# Tuning a helical minibinder against FliW

The target, flagellar assembly factor FliW from Candidatus Arthromitus: MGEQMVLKNGSVVFEKGLPGFDGLKNFELVALEQVGFFNLSSSEQENISLLLIDPYIYFPNYEIEIDDSTTERLNIKDASDVLVLSVVTLNDDVEKITLNLRAPIIVNLTTGKCEQVILDREDYLVRQSLVVKRG

The starting binder, 67 residues long: NSDFDEGSIEFIKMRFIYLMQFLYEYPELGLEELIEKAEEKLKETEDEKEKAVYRAMIDYFKKELNQ

The predicted pose of the binder on its target:
């Protein structure tokens, strides 16, 4: 039986801010009905939202290593605390839509603390295309 | 005057979400089979926004097929 994780209160905080969003720290993270998709909306500024995706659904070999300083800042106690999400960059042309595999958002599900971290992986792209190779 | 706007960010999100879920559900299908499945979904839906999404999906697959 498949189970979909749903955040009950949805409130999350980026204590260091979310890069590119002028110091906004307080957001709502809501799992969408479609499995693996989340909406991240600012609680502080209307009309600021991001579409996030669980990268492991489409890239099962995706792997990250969270350094000790990030673990401490987010108060991560256990691997089961951790949700990893990638920011989707939308485009009118679906083939141009990309996923940021280089800089995922790390969420501590227990505390609601979040941080966008840059991985030391040259093979992970900031603008990874998702619509590839049927043939 | 319709509230439905195919150029909106909300519609673009919906198109992307449906496409990714569709591709996830049918990982082994080629483009011709994907078109057939999307046409089946289009016939099954009554919602106008969903219809527009499946039409856009079908158009995308047809463009890919003709490359």
């Amino acid at each position: 039986m498949g189970e979909q994780m749903v955040l009950k209160n949805g409130s999350v905080v980026f204590e260091k801010g979310l890069p590119g969003f002028d110091g906004l720290k307080n957001f709502e993270l809501v799992a969408l009905e479609q499995v693996g998709f989340f909406n991240l909306s600012s609680s502080e500024q209307e009309n600021i939202s991001l579409l996030l995706i669980d990268p492991y659904i489409y890239f099962p070999n995706y792997e990250i290593e969270i350094d000790d300083s990030t673990t401490e800042r987010l108060n991560i106690k256990d691997a089961s605390d951790v949700l990893v999400l990638s920011v989707v960059t939308l485009n009118d042309d679906v083939e141009k839509i990309t996923l940021n595999l280089r800089a995922p958002i790390i969420v501590n599900l227990t505390t609601g603390k979040c941080e966008q971290v840059i991985l030391d992986r040259e093979d992970y792209l900031v603008r990874q295309s998702l619509v590839v190779k049927r043939g | 005057n319709s509230d439905f706007d195919e150029g909106s960010i909300e519609f673009i999100k919906m198109r992307f979400i449906y496409l990714m879920q569709f591709l996830y559900e049918y990982p082994e299908l080629g483009l011709e089979e994907l078109i057939e499945k999307a046409e089946e979904k289009l016939k099954e839906t009554e919602d106008e926004k969903e219809k527009a999404v499946y039409r856009a999906m079908i158009d995308y697959f047809k463009k890919e097929l003709n490359q």

The binder's first helix lies across a largely hydrophobic patch of FliW that includes Phe37, Leu51, Tyr58, Ile97 and Leu130. The loop after that helix meets target Arg134, while the third helix sits by target Val94, Glu95 and Val131.

All structures and binding changes here are computed predictions, not laboratory measurements. Each variant is built on and compared with the best design so far, called the template. Mutations always refer to the binder.

## Tyr60Phe/Glu64Asp

Tyr60Phe/Glu64Asp leaves predicted affinity about the same, so the template stays. In the third helix, the ring at 60 loses its hydroxyl and trades target Val94 for Glu95, keeping Val131. Binder Glu64 sits near the like charge of target Glu95, whereas the shorter Asp touches target Lys133, with no evident net benefit.

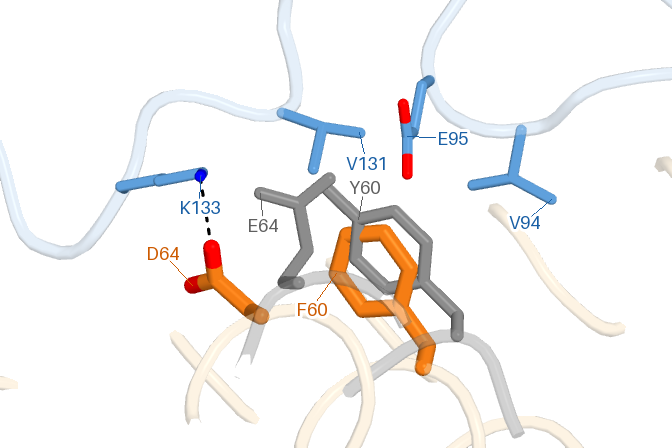
Tyr60Phe/Glu64Asp beside target Val94, Glu95, Val131 and Lys133, with old side chains gray, new ones orange and target residues blue. Only one of the repeated predictions is pictured each time, with dashes for its possible hydrogen bonds; the discussion ignores those that don't recur across predictions.

## Ile9Thr/Lys13Met/Met20Glu

The Ile9Thr/Lys13Met/Met20Glu variant is predicted to bind much more weakly, and it has no reliable pose. In the template, Ile9 and Lys13 touch target Leu90, Lys13 hydrogen-bonds to target Ser49, and Met20 nestles among target Phe37, Tyr58 and Leu130. Burying a carboxylate in that greasy spot is a plausible problem, though all three mutations could contribute.

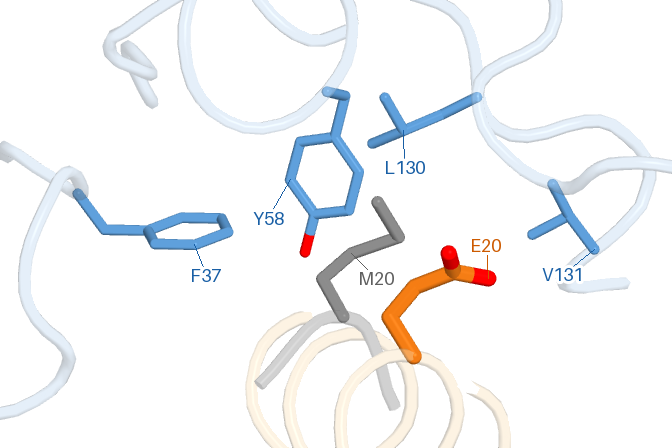
Met20Glu among target Phe37, Tyr58, Leu130 and Val131.

## Met20Glu/Tyr26Trp/Pro27Ser

Met20Glu/Tyr26Trp/Pro27Ser is expected to hurt, and the binder's placement becomes uncertain. In the template's loop, Tyr26 reaches target Arg134 through a backbone hydrogen bond and Pro27 only grazes it. Replacing proline may loosen the loop, but the recurring charge at 20 is the stronger suspect.

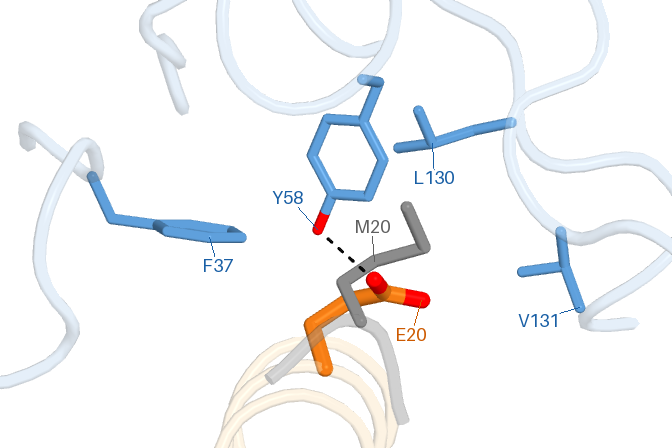
Met20Glu with target Phe37, Tyr58, Leu130 and Val131 around it.

## Ser2Pro/Leu29Met

With Ser2Pro/Leu29Met, predicted binding is essentially unchanged, and neither mutation is kept. Position 2 makes no lasting contact with FliW as either residue. Binder Leu29 has a backbone hydrogen bond to target Arg134, which Met merely brushes, so that bond may be dispensable here.

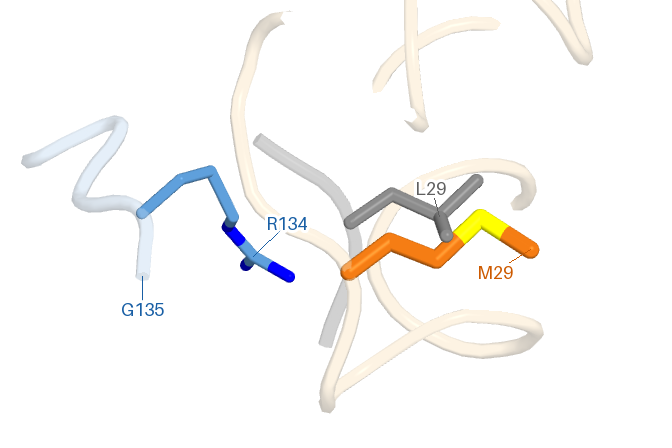
Leu29Met near target Arg134 and Gly135.

## Ile12Val/Met20Glu/Gln21Leu

Predicted affinity decreases sharply with Ile12Val/Met20Glu/Gln21Leu, and no trustworthy complex emerges. Val shortens a side chain that rests on target Leu90 and Asp92, while Leu removes a polar amide beside target Gln34. Met20Glu has now fared poorly with three different sets of partners, which suggests that its hydrophobic surroundings reject an acid.

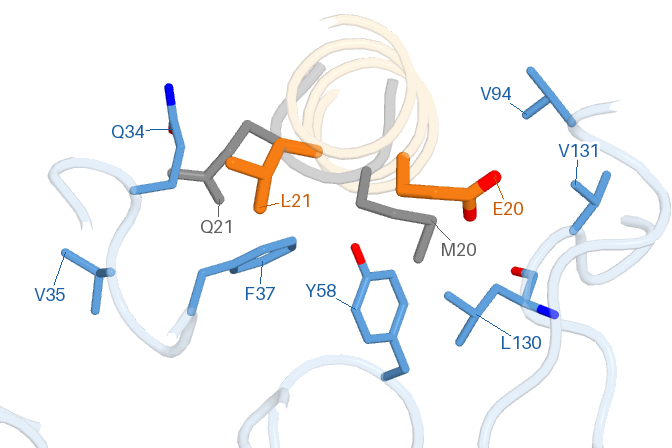
Met20Glu/Gln21Leu facing target Gln34, Val35, Phe37, Tyr58 and Leu130.

## Lys13Gln/Phe16Ile/Leu23Met

The Lys13Gln/Phe16Ile/Leu23Met variant is predicted to bind more tightly and becomes the template. All three sit in the first helix. Gln13 gives up lysine's contacts with target Ser49 and Leu90 to lie against Leu51. Ile16 keeps target Ile97 and Leu130 but lacks the ring's reach to Phe37, Leu51, Val88 and Leu90. Met23 retains the backbone hydrogen bond to target Arg134 and adds packing against it.

Binder Leu19 and Met20 also gain contact with target Val131. A smaller residue at 16 may let the helix settle differently, but the credit belongs to the set.

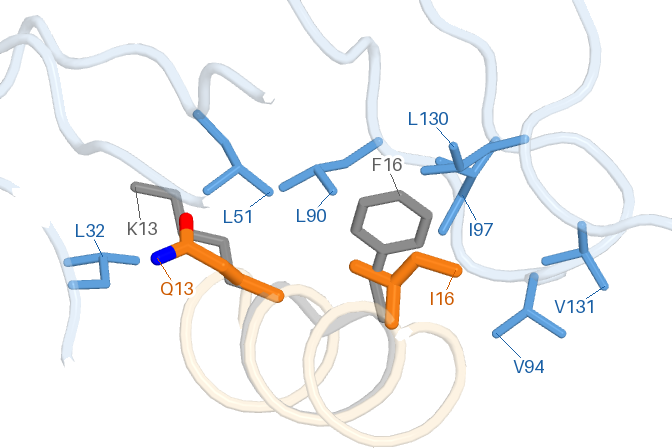
Lys13Gln/Phe16Ile beside target Leu51, Leu90, Ile97 and Leu130.

## Ile17Ala/Tyr24Arg/Glu64Arg

Ile17Ala/Tyr24Arg/Glu64Arg is expected to hurt badly, leaving no dependable pose. The template's Ile17 covers target Gln34, Phe37 and Leu51, and its Tyr24 leans on target Ile57 and Tyr58. Arg64 could in principle complement target Glu95, but shrinking one packing residue and charging another probably outweighs any such benefit.

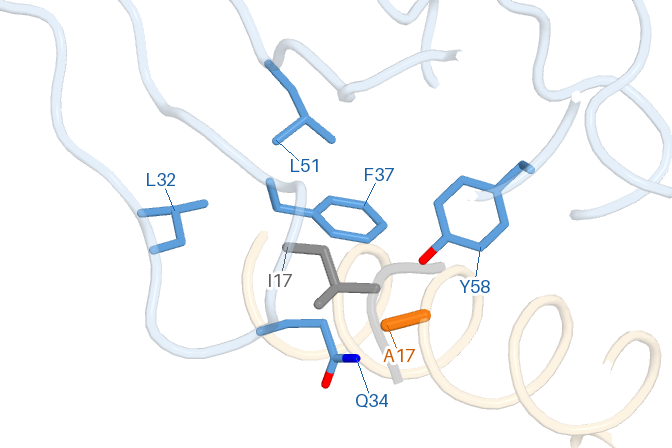
Ile17Ala near target Leu32, Gln34, Phe37, Leu51 and Tyr58.

## Ile17Ala/Glu64Trp

For Ile17Ala/Glu64Trp, predicted affinity decreases steeply, and the binder cannot be placed with confidence. Trp removes the like charge near target Glu95 but adds considerable bulk. The mutation shared with the previous variant is Ile17Ala, whose lone methyl is probably too small to span target Phe37 and Leu51.

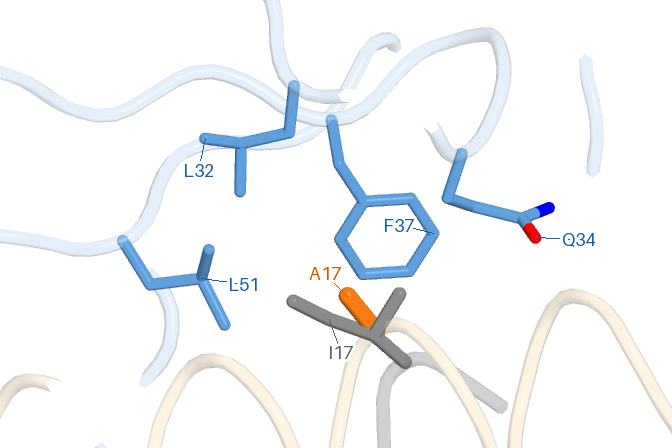
Ile17Ala facing target Leu32, Gln34, Phe37 and Leu51.

## Ile17Pro/Tyr26Asn/Leu31Asp

Ile17Pro/Tyr26Asn/Leu31Asp is predicted to bind about as well as the template and is not adopted. Proline usually strains a helix, yet here it keeps target Gln34, Phe37 and Leu51 and adds Leu32. Its ring may supply packing that alanine cannot.

Binder Asn26 loses the backbone bond to target Arg134, and Asp31 has no steady partner. Meanwhile, binder Gln13 gains hydrogen bonds to target Asn39 and Ser49, so gains and losses may cancel.

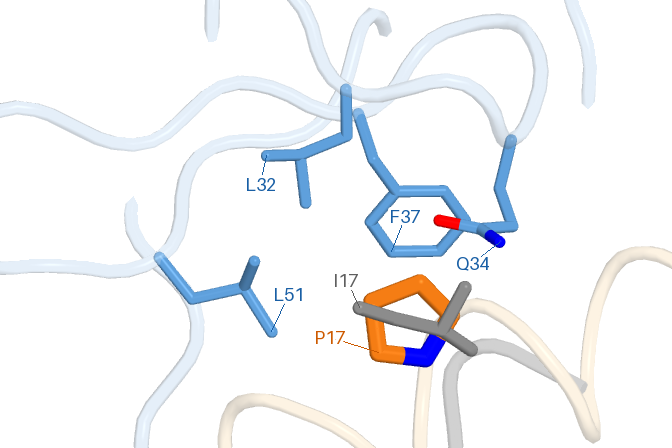
Ile17Pro against target Leu32, Gln34, Phe37 and Leu51.

## Tyr26Asn/Leu31Asp/Glu64Trp

Tyr26Asn/Leu31Asp/Glu64Trp is expected to help, and all three mutations enter the template. This time binder Asn26 preserves the backbone bond to target Arg134, while position 31 stays peripheral. The clearest change is at 64, where an acid near target Glu95 gives way to an indole lying against target Lys133, along with a backbone hydrogen bond to that residue.

Aromatic rings suit lysine's long aliphatic stem, making Trp64 a likely contributor. The result also points to Ile17Ala as the liability in Ile17Ala/Glu64Trp.

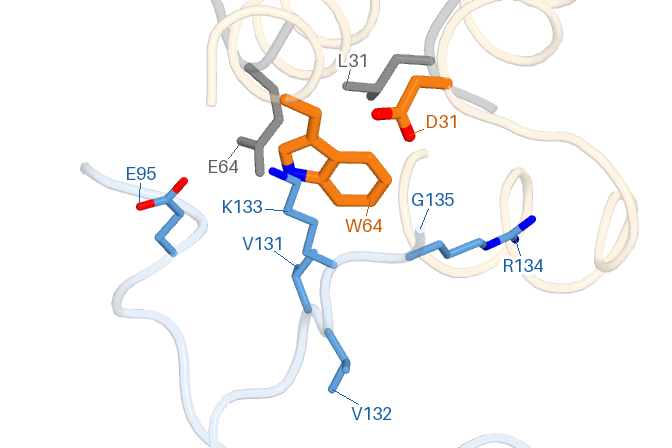
Leu31Asp/Glu64Trp with target Glu95, Val131, Lys133 and Arg134.

## Arg15Tyr/Tyr60Ile

Predicted affinity increases with Arg15Tyr/Tyr60Ile, and the pair is carried forward. Binder Arg15 hardly reaches target Asp92 and Val94, whereas Tyr rests on that valine. Ile60 keeps target Glu95 but releases Val94 and Val131.

Around them, binder Ile16 and Leu19 pick up target Val94, and binder Lys63 forms a salt bridge with target Glu95. One reading is that trimming position 60 lets the first helix close around the valine.

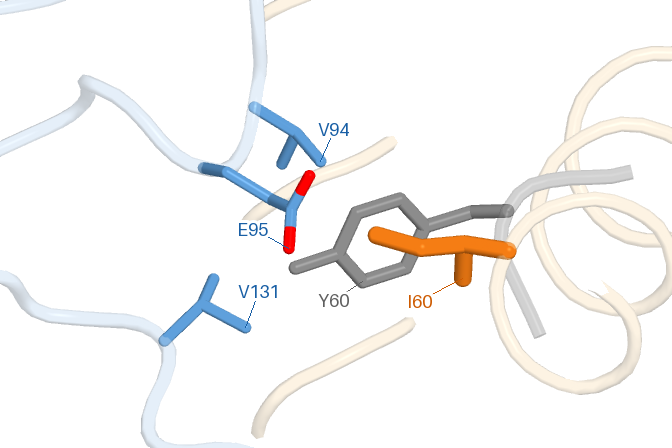
Tyr60Ile beside target Val94, Glu95 and Val131.

## Ile17Ala/Met23Gln/Trp64Leu

Much weaker binding is predicted for Ile17Ala/Met23Gln/Trp64Leu, and the pose shifts. Ala17 no longer reaches target Leu51. Leu64 keeps target Val131 and has a backbone bond to Lys133, but lacks tryptophan's packing on that lysine and its hydrogen bond to Glu95. Binder Ile12 also leaves target Leu90 and Asp92.

Binder Gln23 does add hydrogen bonds to the backbone of target Leu130 and Val132, but these apparently cannot repay the lost packing.

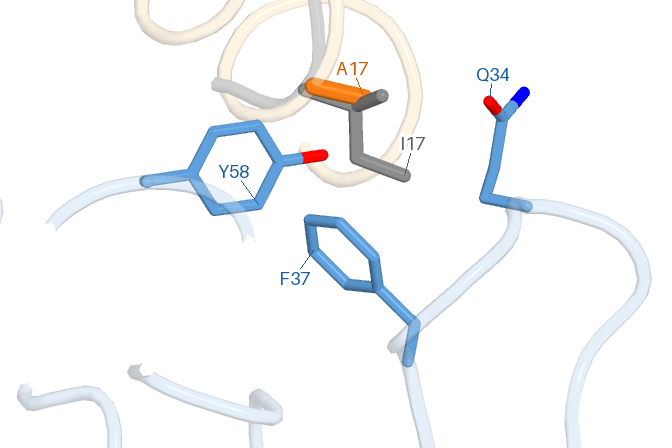
Ile17Ala near target Gln34, Phe37 and Tyr58, with the old binder laid onto the new pose.

## Tyr15Arg/Ile16Ala

Tyr15Arg/Ile16Ala is expected to hurt a great deal. The restored Arg15 swaps packing on target Val94 for a hydrogen bond to the backbone of target Asp92. Ile16 sits against target Val94, Ile97 and Leu130, while Ala only skims the first two. Together the mutations probably leave this hydrophobic patch underfilled.

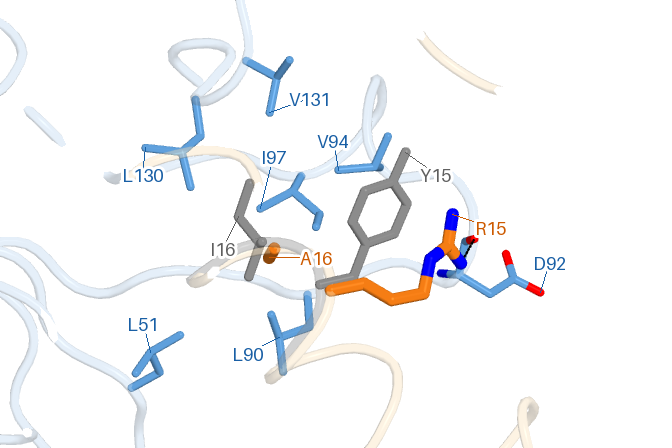
Tyr15Arg/Ile16Ala among target Asp92, Val94, Ile97 and Leu130.

## Gln21Lys/Tyr24Phe/Trp64Glu

Gln21Lys/Tyr24Phe/Trp64Glu brings a large decrease in predicted affinity, with no convincing pose. In the template, Gln21 touches target Gln34 and hydrogen-bonds to the backbone of Val35, an arrangement lysine may not reproduce. Phe24 retains the ring that serves target Ile57 and Tyr58 but drops the hydroxyl. Glu64 removes the indole and returns an acid near target Glu95. The individual costs cannot be separated.

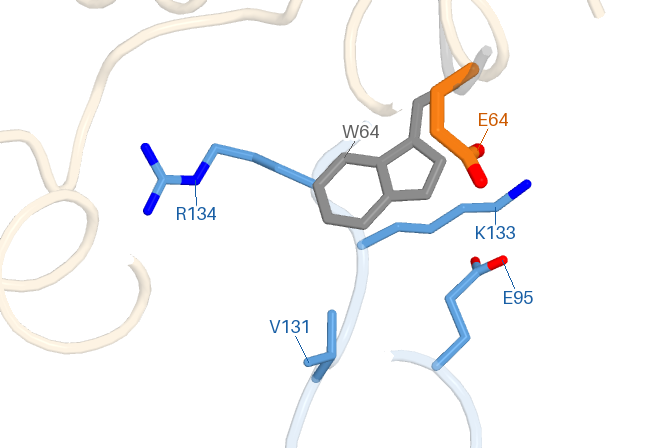
Trp64Glu by target Glu95, Val131, Lys133 and Arg134, with the variant laid onto the template's pose.

## Met20Leu/Leu29Phe

Met20Leu/Leu29Phe makes little difference to predicted binding, so the template stands. Leu20 still meets target Phe37, Tyr58 and Leu130, though not Val131, and Phe29 keeps the backbone bond to target Arg134. Set beside the glutamate variants, this suggests that position 20 needs hydrophobic bulk more than methionine itself.

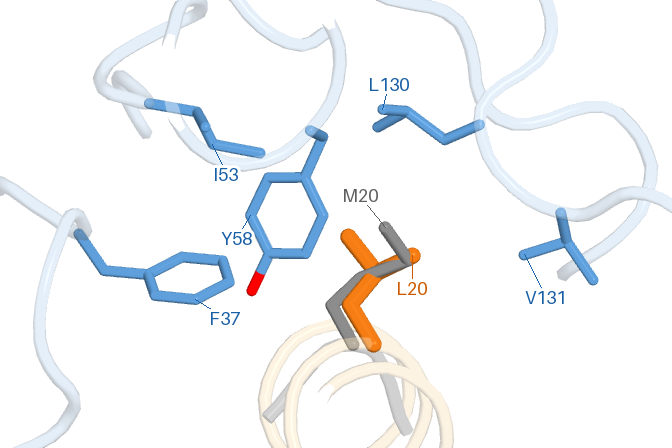
Met20Leu among target Phe37, Ile53, Tyr58, Leu130 and Val131.

## Tyr15Ser/Leu19Gly/Leu29Met

The Tyr15Ser/Leu19Gly/Leu29Met variant is predicted to bind far more weakly, and its position on FliW is unresolved. The template's Tyr15 and Leu19 both cover target Val94, with Leu19 also reaching target Val131. Ser and Gly strip away that bulk, and glycine tends to destabilize helices. Leu29Met, tolerated earlier in the loop, is the less likely cause.

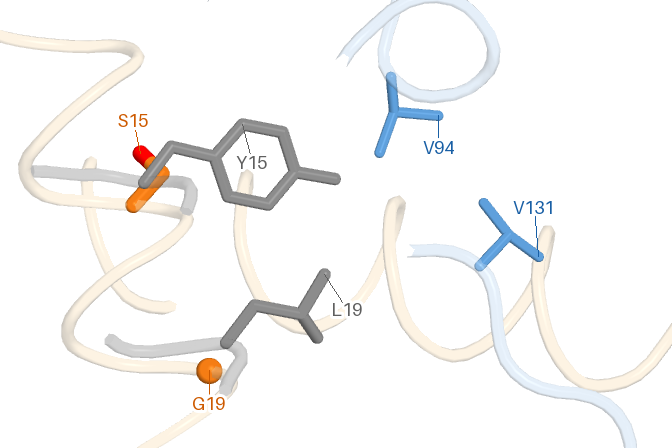
Tyr15Ser/Leu19Gly opposite target Val94 and Val131.

## Asp31Glu/Ile60Leu

With Asp31Glu/Ile60Leu, predicted affinity increases, and both mutations are kept. Glu31 remains at the fringe, near target Lys133 and Arg134, and Leu60 touches target Glu95 as Ile does. Binder Leu34 gains target Arg134, while binder Met20 loses target Val131. These small contact changes do not explain the improvement.

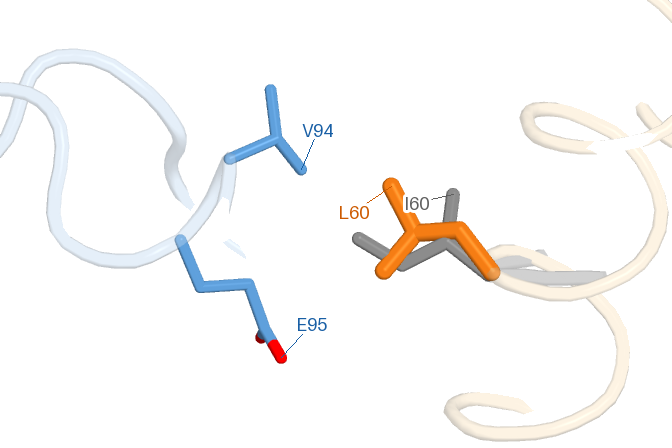
Ile60Leu beside target Val94 and Glu95.

## What FliW wants from a binder

The best design overall is this last template: NSDFDEGSIEFIQMYIIYLMQFMYENPELGEEELIEKAEEKLKETEDEKEKAVYRAMIDLFKKWLNQ

It carries Lys13Gln/Arg15Tyr/Phe16Ile/Leu23Met/Tyr26Asn/Leu31Glu/Tyr60Leu/Glu64Trp, has a confidently modelled interface, and is predicted to bind far more tightly than the starting binder.

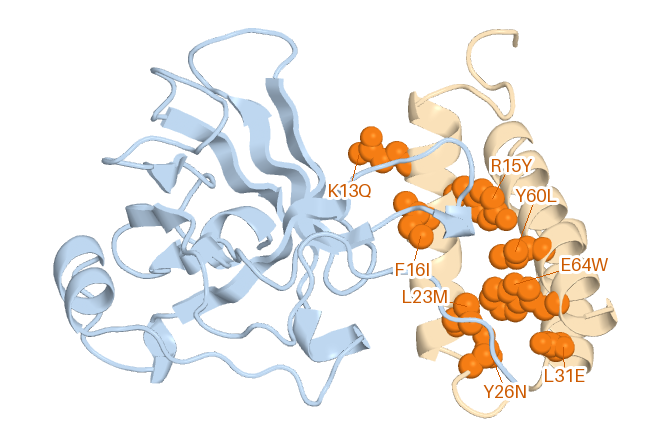
The final complex, with FliW pale blue, the binder pale orange and side chains that differ from the start as orange spheres.

The predictions favor a well-filled hydrophobic face on the first helix. Binder Ile12 and Ile16 meet target Val94 and Ile97, with binder Tyr15 and Leu19 further enclosing the valine. Position 17 appears to need enough side chain to reach both target Phe37 and Leu51, as Ile and Pro do. Position 20 accepts Met or Leu against target Phe37, Tyr58 and Leu130. Binder Gln21 and Tyr24 extend this face and are best retained, although neither is tested alone.

Toward FliW's C-terminus, binder positions 23, 26 and 29 hold target Arg134 through backbone hydrogen bonds, and the loop tolerates several side chains. On the third helix, the favored combination is an aliphatic residue at 60, Lys63 paired with target Glu95, and Trp64 against target Val131, Val132 and Lys133.

The predictions argue against glutamate at 20, alanine at 16 or 17, very small residues at 15 and 19, and giving up Trp64. Each warning comes from combined mutations, so the best supported are the recurring ones, Met20Glu and Ile17Ala.